The target was the splicing factor PWI from Botryosphaeriaceae, possibly a single domain of it.

Target sequence: MKLLKSTKFPPEFEEKVDTTKVQMDIMKKWIATKIQQILENDDDMVVDFVYNLLDGERYPDPKKLQIALGGFLHEDAPRFVKEFWSLCLSAQSNKDTLGVPRELLEMKKDEMKQDKVRRIHPV

Starting antibody Fv, numbered sequentially along each chain: VH: EVQLVESGGGLVQPGGSLRLSCAASGFTIDDYTIHWVRQAPGKGLEWVASIDLIIDETSYADSVKGRFTISADTSKNTAYLQMNSLRAEDTAVYYCARQSLAFDDDDFWLKILQYWGQGTLVTVSS VL: DIQMTQSPSSLSASVGDRVTITCRASQSISNALAWYQQKPGKAPKLLIYSASFLYSGVPSRFSGSRSGTDFTLTISSLQPEDFATYYCQQALSLPLTFGQGTKVEIK

All structures and binding outcomes here were computed, not measured.

The first variant carried light S50N, F53T and Y55V in CDR-L2. Light S50 had hydrogen-bonded to target Q23, while light F53 lay against target T20 and Q23, and light Y55 against target L98. Predicted binding was weaker. All three replacements only grazed the target, suggesting that the smaller side chains could not cover what the rings had.

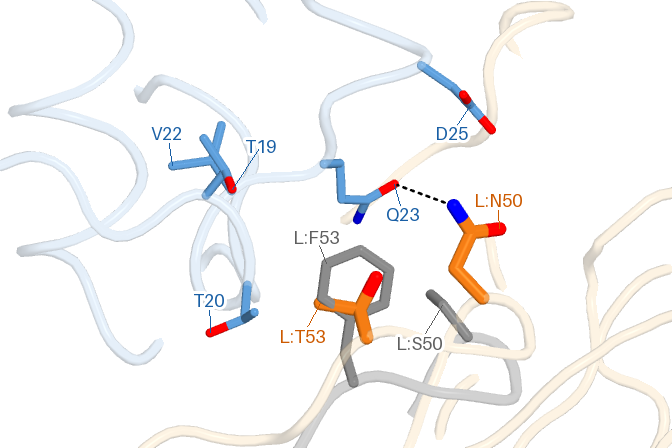
Light F53T and S50N are shown near target T20 and Q23, with old side chains gray, new ones orange and target residues blue. The close-ups each come from a single predicted structure, whose polar contacts are dashed; a bond that most other predictions lack is treated as absent in the text.

Heavy L110F and K111P in CDR-H3 came with light L92Y in CDR-L3, all at positions without steady target contact. This variant came out ahead in the prediction and became the best design so far. Light Y92 rested against target H121 and formed a backbone hydrogen bond with it. The heavy replacements made no steady contact, though proline may have stiffened the loop.

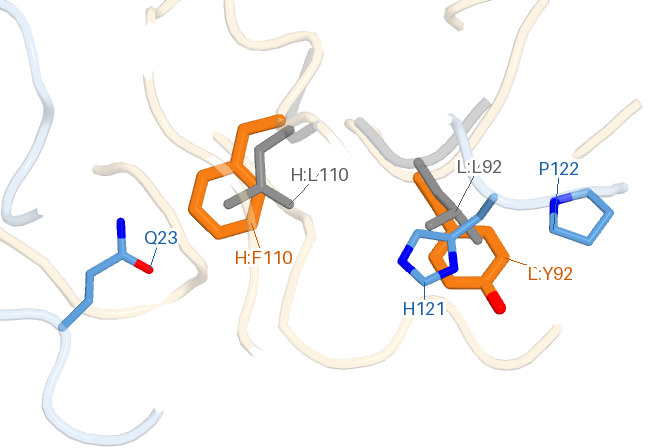
Light L92Y and heavy L110F are shown with target H121 and P122.

Next came heavy S50I (CDR-H2), heavy L101R (CDR-H3) and light L94S (CDR-L3). The old residues had, respectively, brushed target R118 and leaned on target L105 and I120. Predicted affinity was lower. Heavy R101 gained a salt bridge to target E106 but approached target K109, where repulsion may have offset it. Light S94 also loosened the hold on target I120.

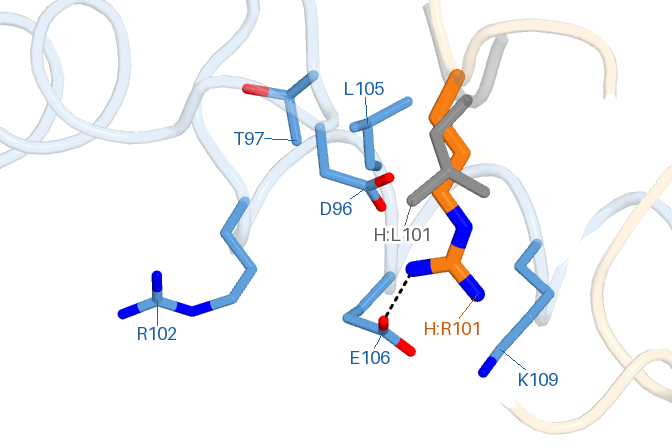
Heavy L101R is shown with target L105, E106 and K109.

Heavy I55T in CDR-H2 was combined with heavy Q99E and D104S in CDR-H3. Heavy I55 had touched target M112 and K116 through R118, heavy Q99 had skimmed target R118, and heavy D104 had hydrogen-bonded to target H121. Predicted binding was far stronger, making this the best design so far. Heavy T55 kept its neighbors, heavy S104 grazed target D25, and heavy E99 formed a salt bridge with target R118. That charge pairing plausibly helped, although no mutation was tested alone.

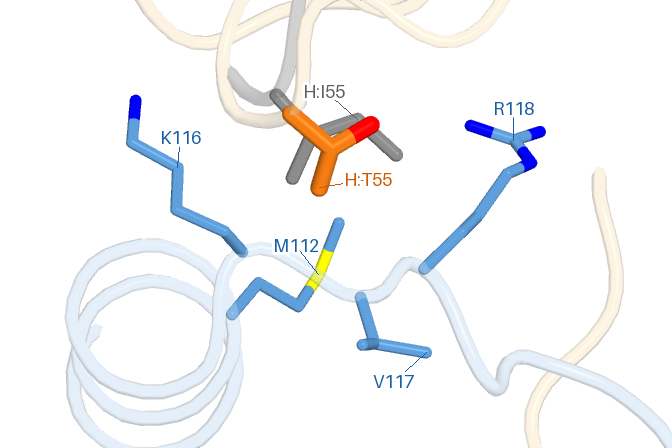
Heavy I55T is shown with target M112, K116, V117 and R118.

Heavy S104D, heavy P111K and light Y92L then restored three starting residues. By now heavy P111 contacted target I120 and light Y92 held target H121 and P122, while heavy S104 contributed little contact. The variant was predicted to bind much more weakly. The pose shifted, and neither heavy K111 nor light L92 kept steady contact, suggesting that the target's C-terminal tail was an important anchor.

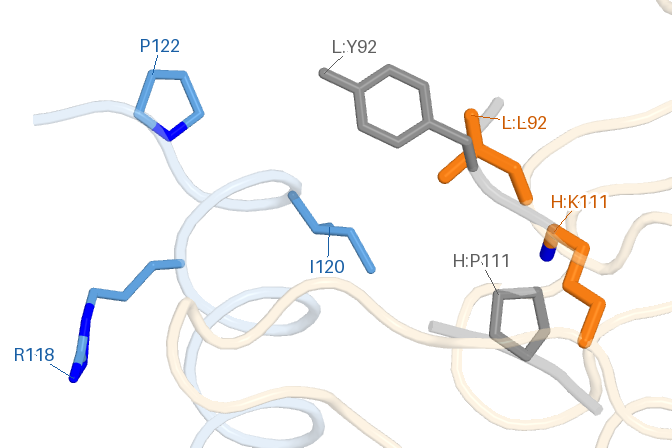
Light Y92L and heavy P111K are shown with target I120 and P122.

Another variant joined heavy S104T to light S50M and S56G in CDR-L2. The heavy serine had grazed target D25, light S50 had bonded to target Q23, and light S56 had touched target K95. It underperformed heavily in silico. Only glancing contacts remained at these positions, and methionine, lacking a hydroxyl, probably could not replace the hydrogen bond.

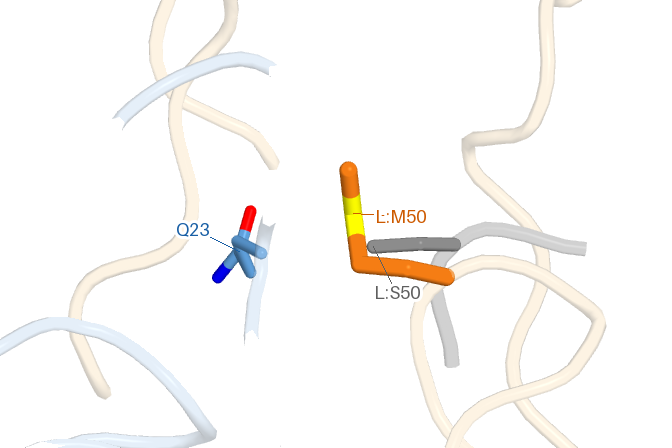
Light S50M is shown with target Q23.

Heavy I54N and E57Y (CDR-H2) accompanied heavy F103M (CDR-H3). The isoleucine had nestled against target K109, M112 and K113, the glutamate had hydrogen-bonded to target R118's backbone, and the phenylalanine had covered target D25, I26 and K29. Predicted affinity was much lower. Heavy N54 only brushed target K113, heavy Y57 disengaged, and heavy M103 retained just target I26. Lost nonpolar packing probably contributed, since lysine stems offer greasy surface too.

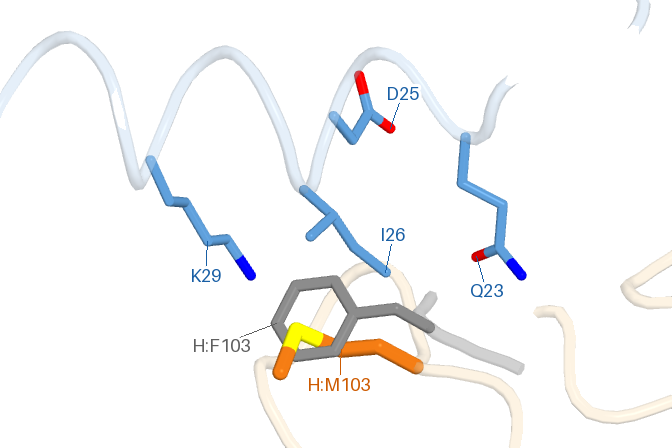
Heavy F103M is shown with target D25, I26 and K29.

Heavy F103P, F108G and P111T all lay in CDR-H3. Heavy F103 had covered the target I26 patch, heavy F108 target H121 and P122, and heavy P111 target I120. The variant fell far behind in the prediction. Heavy P103 reached target Q23, I26 and V100, and heavy T111 bonded to target R118, but heavy G108 scarcely met the tail. Removing two aromatic rings and reshaping the loop likely outweighed the gains.

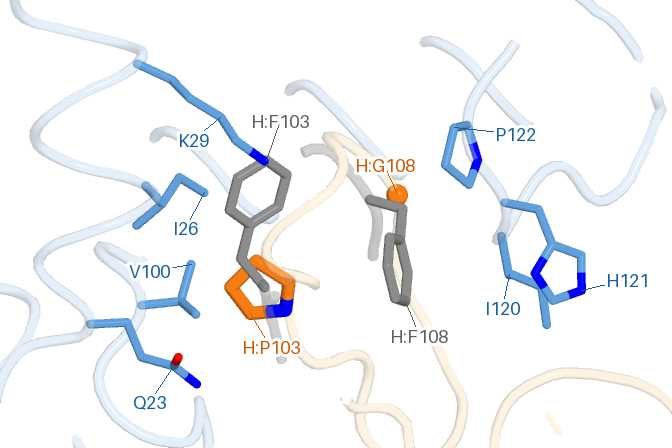
Heavy F103P and F108G are shown with target I26, V100, H121 and P122.

In the same loop, heavy S100H, L101H and D107E replaced residues that had met target L98, target L105 and I120, and target K29, respectively. Predicted binding was far weaker. Heavy H100 kept its contact, heavy H101 traded target I120 for K109, and heavy E107 moved its salt bridge to target R119. The bulkier residues may have displaced the loop.

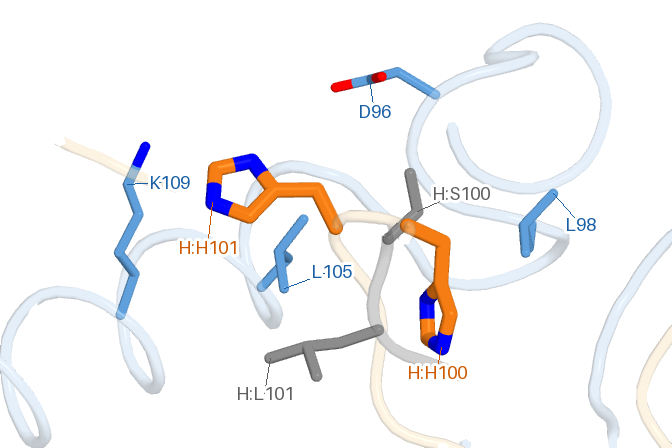
Heavy L101H and S100H are shown with target L98, L105 and K109, the old binder laid onto the new pose.

Heavy S104T returned with light S56N and S93T (CDR-L3). These serines had grazed target D25, touched target K95 and brushed target H121, respectively. Predicted affinity dropped sharply. Light T93 gained a hydrogen bond to target H121's backbone and light N56 kept its contact, so the local changes explained little. Elsewhere, heavy D31 and I54 lost backbone bonds to the target.

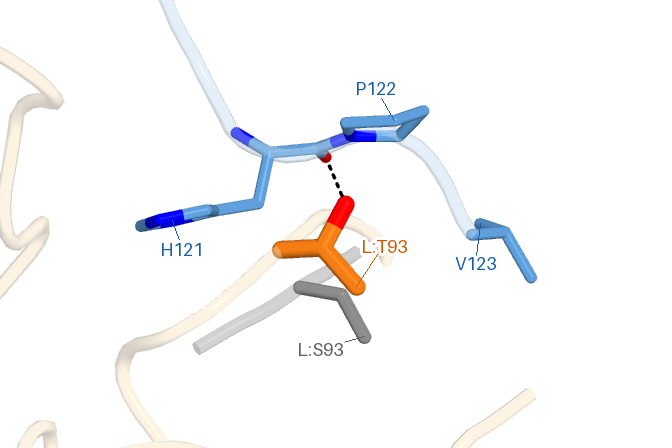
Light S93T is shown with target H121, P122 and V123.

Heavy W109Y and P111Y came with light F53L. The tryptophan, in CDR-H3, had spanned target I26, V100, L105, K108 and I120, with a backbone bond to target H121. Heavy P111 had met target I120, and light F53 target T20 and Q23. This variant was predicted to bind far more weakly. Light L53 kept its partners, but both tyrosines turned to target R119. Heavy Y109 retained only target K108 from the old set, perhaps because one ring could not fill that hydrophobic space.

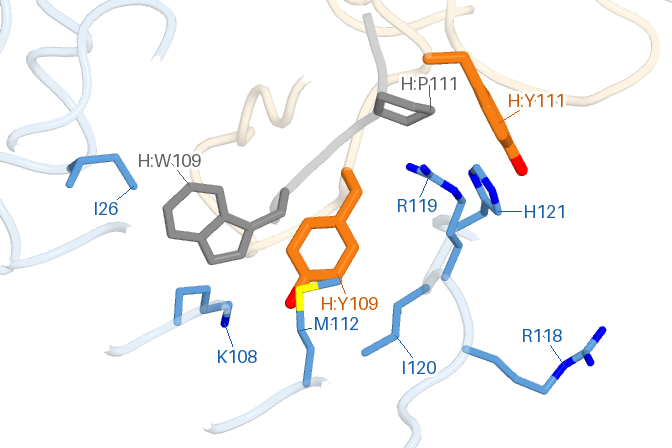
Heavy W109Y and P111Y are shown with target K108, M112, R119 and I120.

Heavy T55I, E99Q and D105A altered the contact with target M112 and K116 through R118, the salt bridge to target R118, and a faint touch on target D25. The variant came out behind in the prediction. Heavy I55 retained only target M112, heavy Q99 lost contact, and heavy A105 gained a backbone bond to target D25. This fit the idea that threonine and glutamate helped hold target R118, without separating their effects.

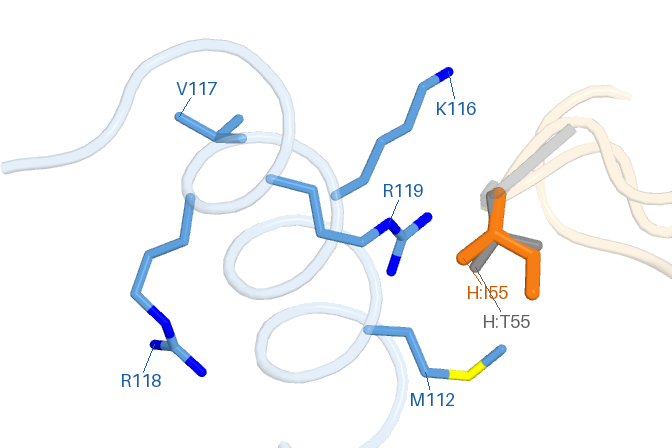
Heavy T55I is shown with target M112, K116 and R118.

Heavy F108Y and W109E were joined by light Y55M. Heavy F108 had lain against target H121 and P122, heavy W109 within its hydrophobic patch, and light Y55 against target L98. Predicted binding was much weaker. Light M55 kept its contact, heavy Y108 slid toward target R119, and heavy E109 formed a salt bridge with target R118. That bridge apparently could not replace the tryptophan's broad packing.

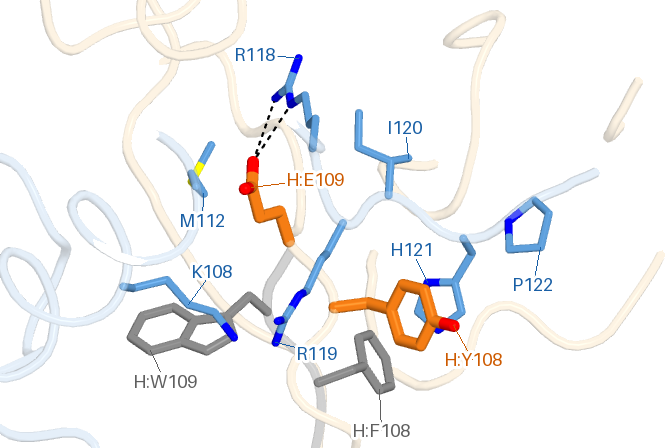
Heavy W109E and F108Y are shown with target R118, R119, I120 and H121.

Heavy L101Y and F110L came with light Y49Q, a framework mutation. Heavy L101 had bridged target L105 and I120, heavy F110 had skimmed target I120, and light Y49 had packed and hydrogen-bonded at target L98. The variant underperformed by a wide margin in silico. Light Q49 preserved both interactions, and heavy L110 stayed peripheral. Heavy Y101, like histidine earlier, swapped target I120 for K109, possibly loosening the tail.

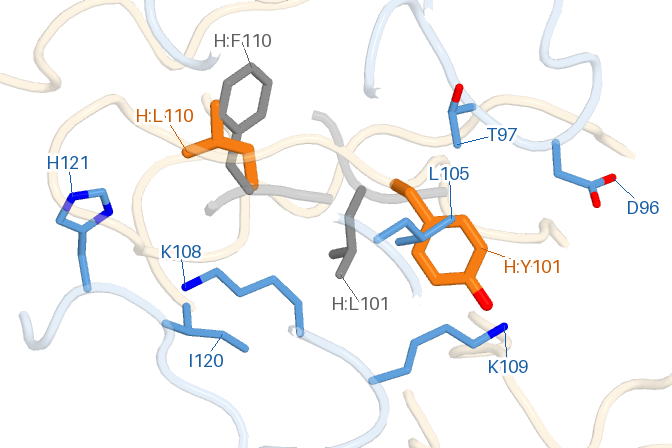
Heavy L101Y and F110L are shown with target L105, K109 and I120.

Heavy L101F, heavy F103W and light Y55F changed residues touching target L105 and I120, target D25, I26 and K29, and target L98, respectively. Predicted affinity was far lower. Light F55 kept its partner, heavy F101 lost target I120, and heavy W103 shifted toward target V100, L105 and K108. Those had been partners of heavy W109, so the extra bulk may have competed for space.

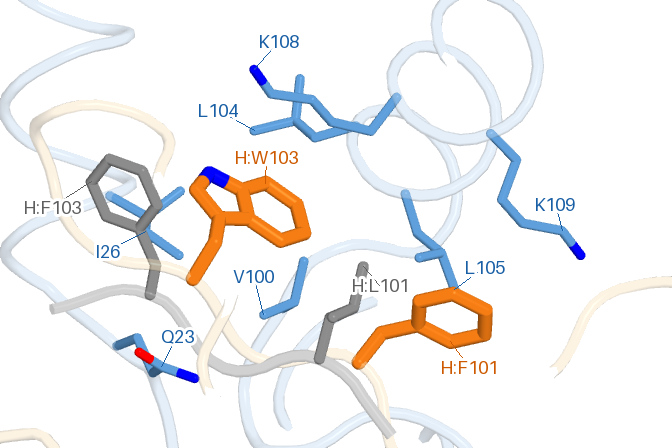
Heavy F103W and L101F are shown with target I26, V100, L105 and K108.

Heavy E57D, light Y49W and light S50N replaced residues hydrogen-bonded to the backbones of target R118 and L98 and to target Q23, respectively. The variant landed well behind in the prediction. All three bonds disappeared, although light W49 lay against target Q23 and L98. Aspartate was probably too short, and the other replacements presumably misplaced their polar groups.

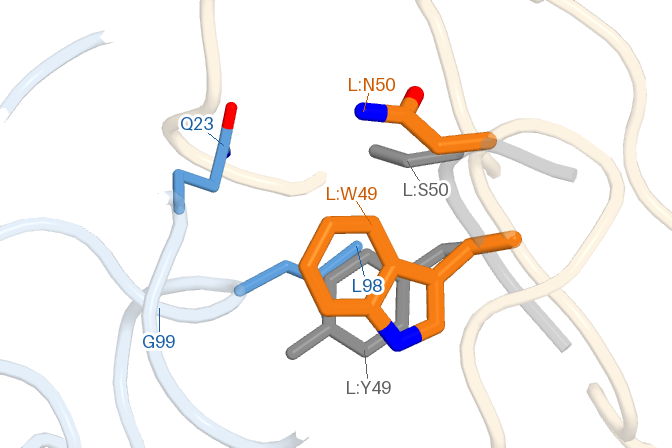
Light Y49W and S50N are shown with target Q23 and L98.

Heavy E99Q and D105A reappeared with heavy F103I, altering the target R118 salt bridge, the faint target D25 contact and the ring over target I26. Predicted binding was much weaker. Heavy Q99 disengaged, heavy I103 moved to target V100 and K108, and heavy A105 settled against target D25 and I26. The loss exceeded that of the earlier variant sharing two of these mutations, hinting that phenylalanine mattered, though heavy position 55 also differed.

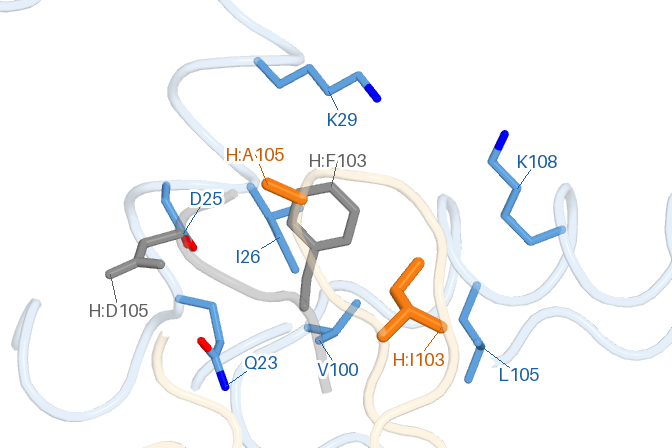
Heavy F103I and D105A are shown with target D25, I26, V100 and K108.

The best design overall was the fourth variant, predicted to bind far more tightly than the start. It carried heavy I55T, Q99E, D104S, L110F and K111P, plus light L92Y.

Final sequence: VH: EVQLVESGGGLVQPGGSLRLSCAASGFTIDDYTIHWVRQAPGKGLEWVASIDLITDETSYADSVKGRFTISADTSKNTAYLQMNSLRAEDTAVYYCARESLAFSDDDFWFPILQYWGQGTLVTVSS VL: DIQMTQSPSSLSASVGDRVTITCRASQSISNALAWYQQKPGKAPKLLIYSASFLYSGVPSRFSGSRSGTDFTLTISSLQPEDFATYYCQQAYSLPLTFGQGTKVEIK

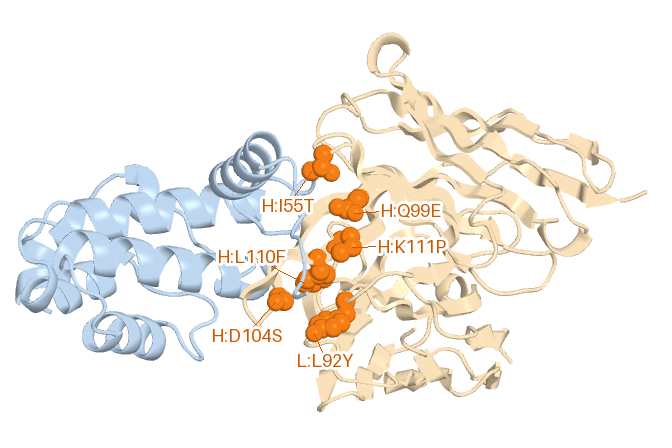
The final complex is shown with the target pale blue, the binder pale orange and the changed side chains as orange spheres.

Because mutations always came in groups, preferences at single positions remained inferences. The predictions favored a hydrophobic core of heavy W109 against target I26, V100, L105 and I120, flanked by heavy L101 and F103, with heavy I54 against target M112. They favored acidic partners for the target's basic residues: heavy D52 and E99 for target R118, and heavy D107 for target K29. Heavy T55 and E57 also held target R118.

On the target's tail, the predictions favored rings at heavy F108, heavy P111 and light Y92. Around target L98 and Q23, they favored the aromatic light Y49, F53 and Y55 and the small hydroxyl of light S50. They disfavored rings or positive charge at heavy 101, replacing heavy F103 or W109, and trading established packing for an isolated salt bridge or hydrogen bond.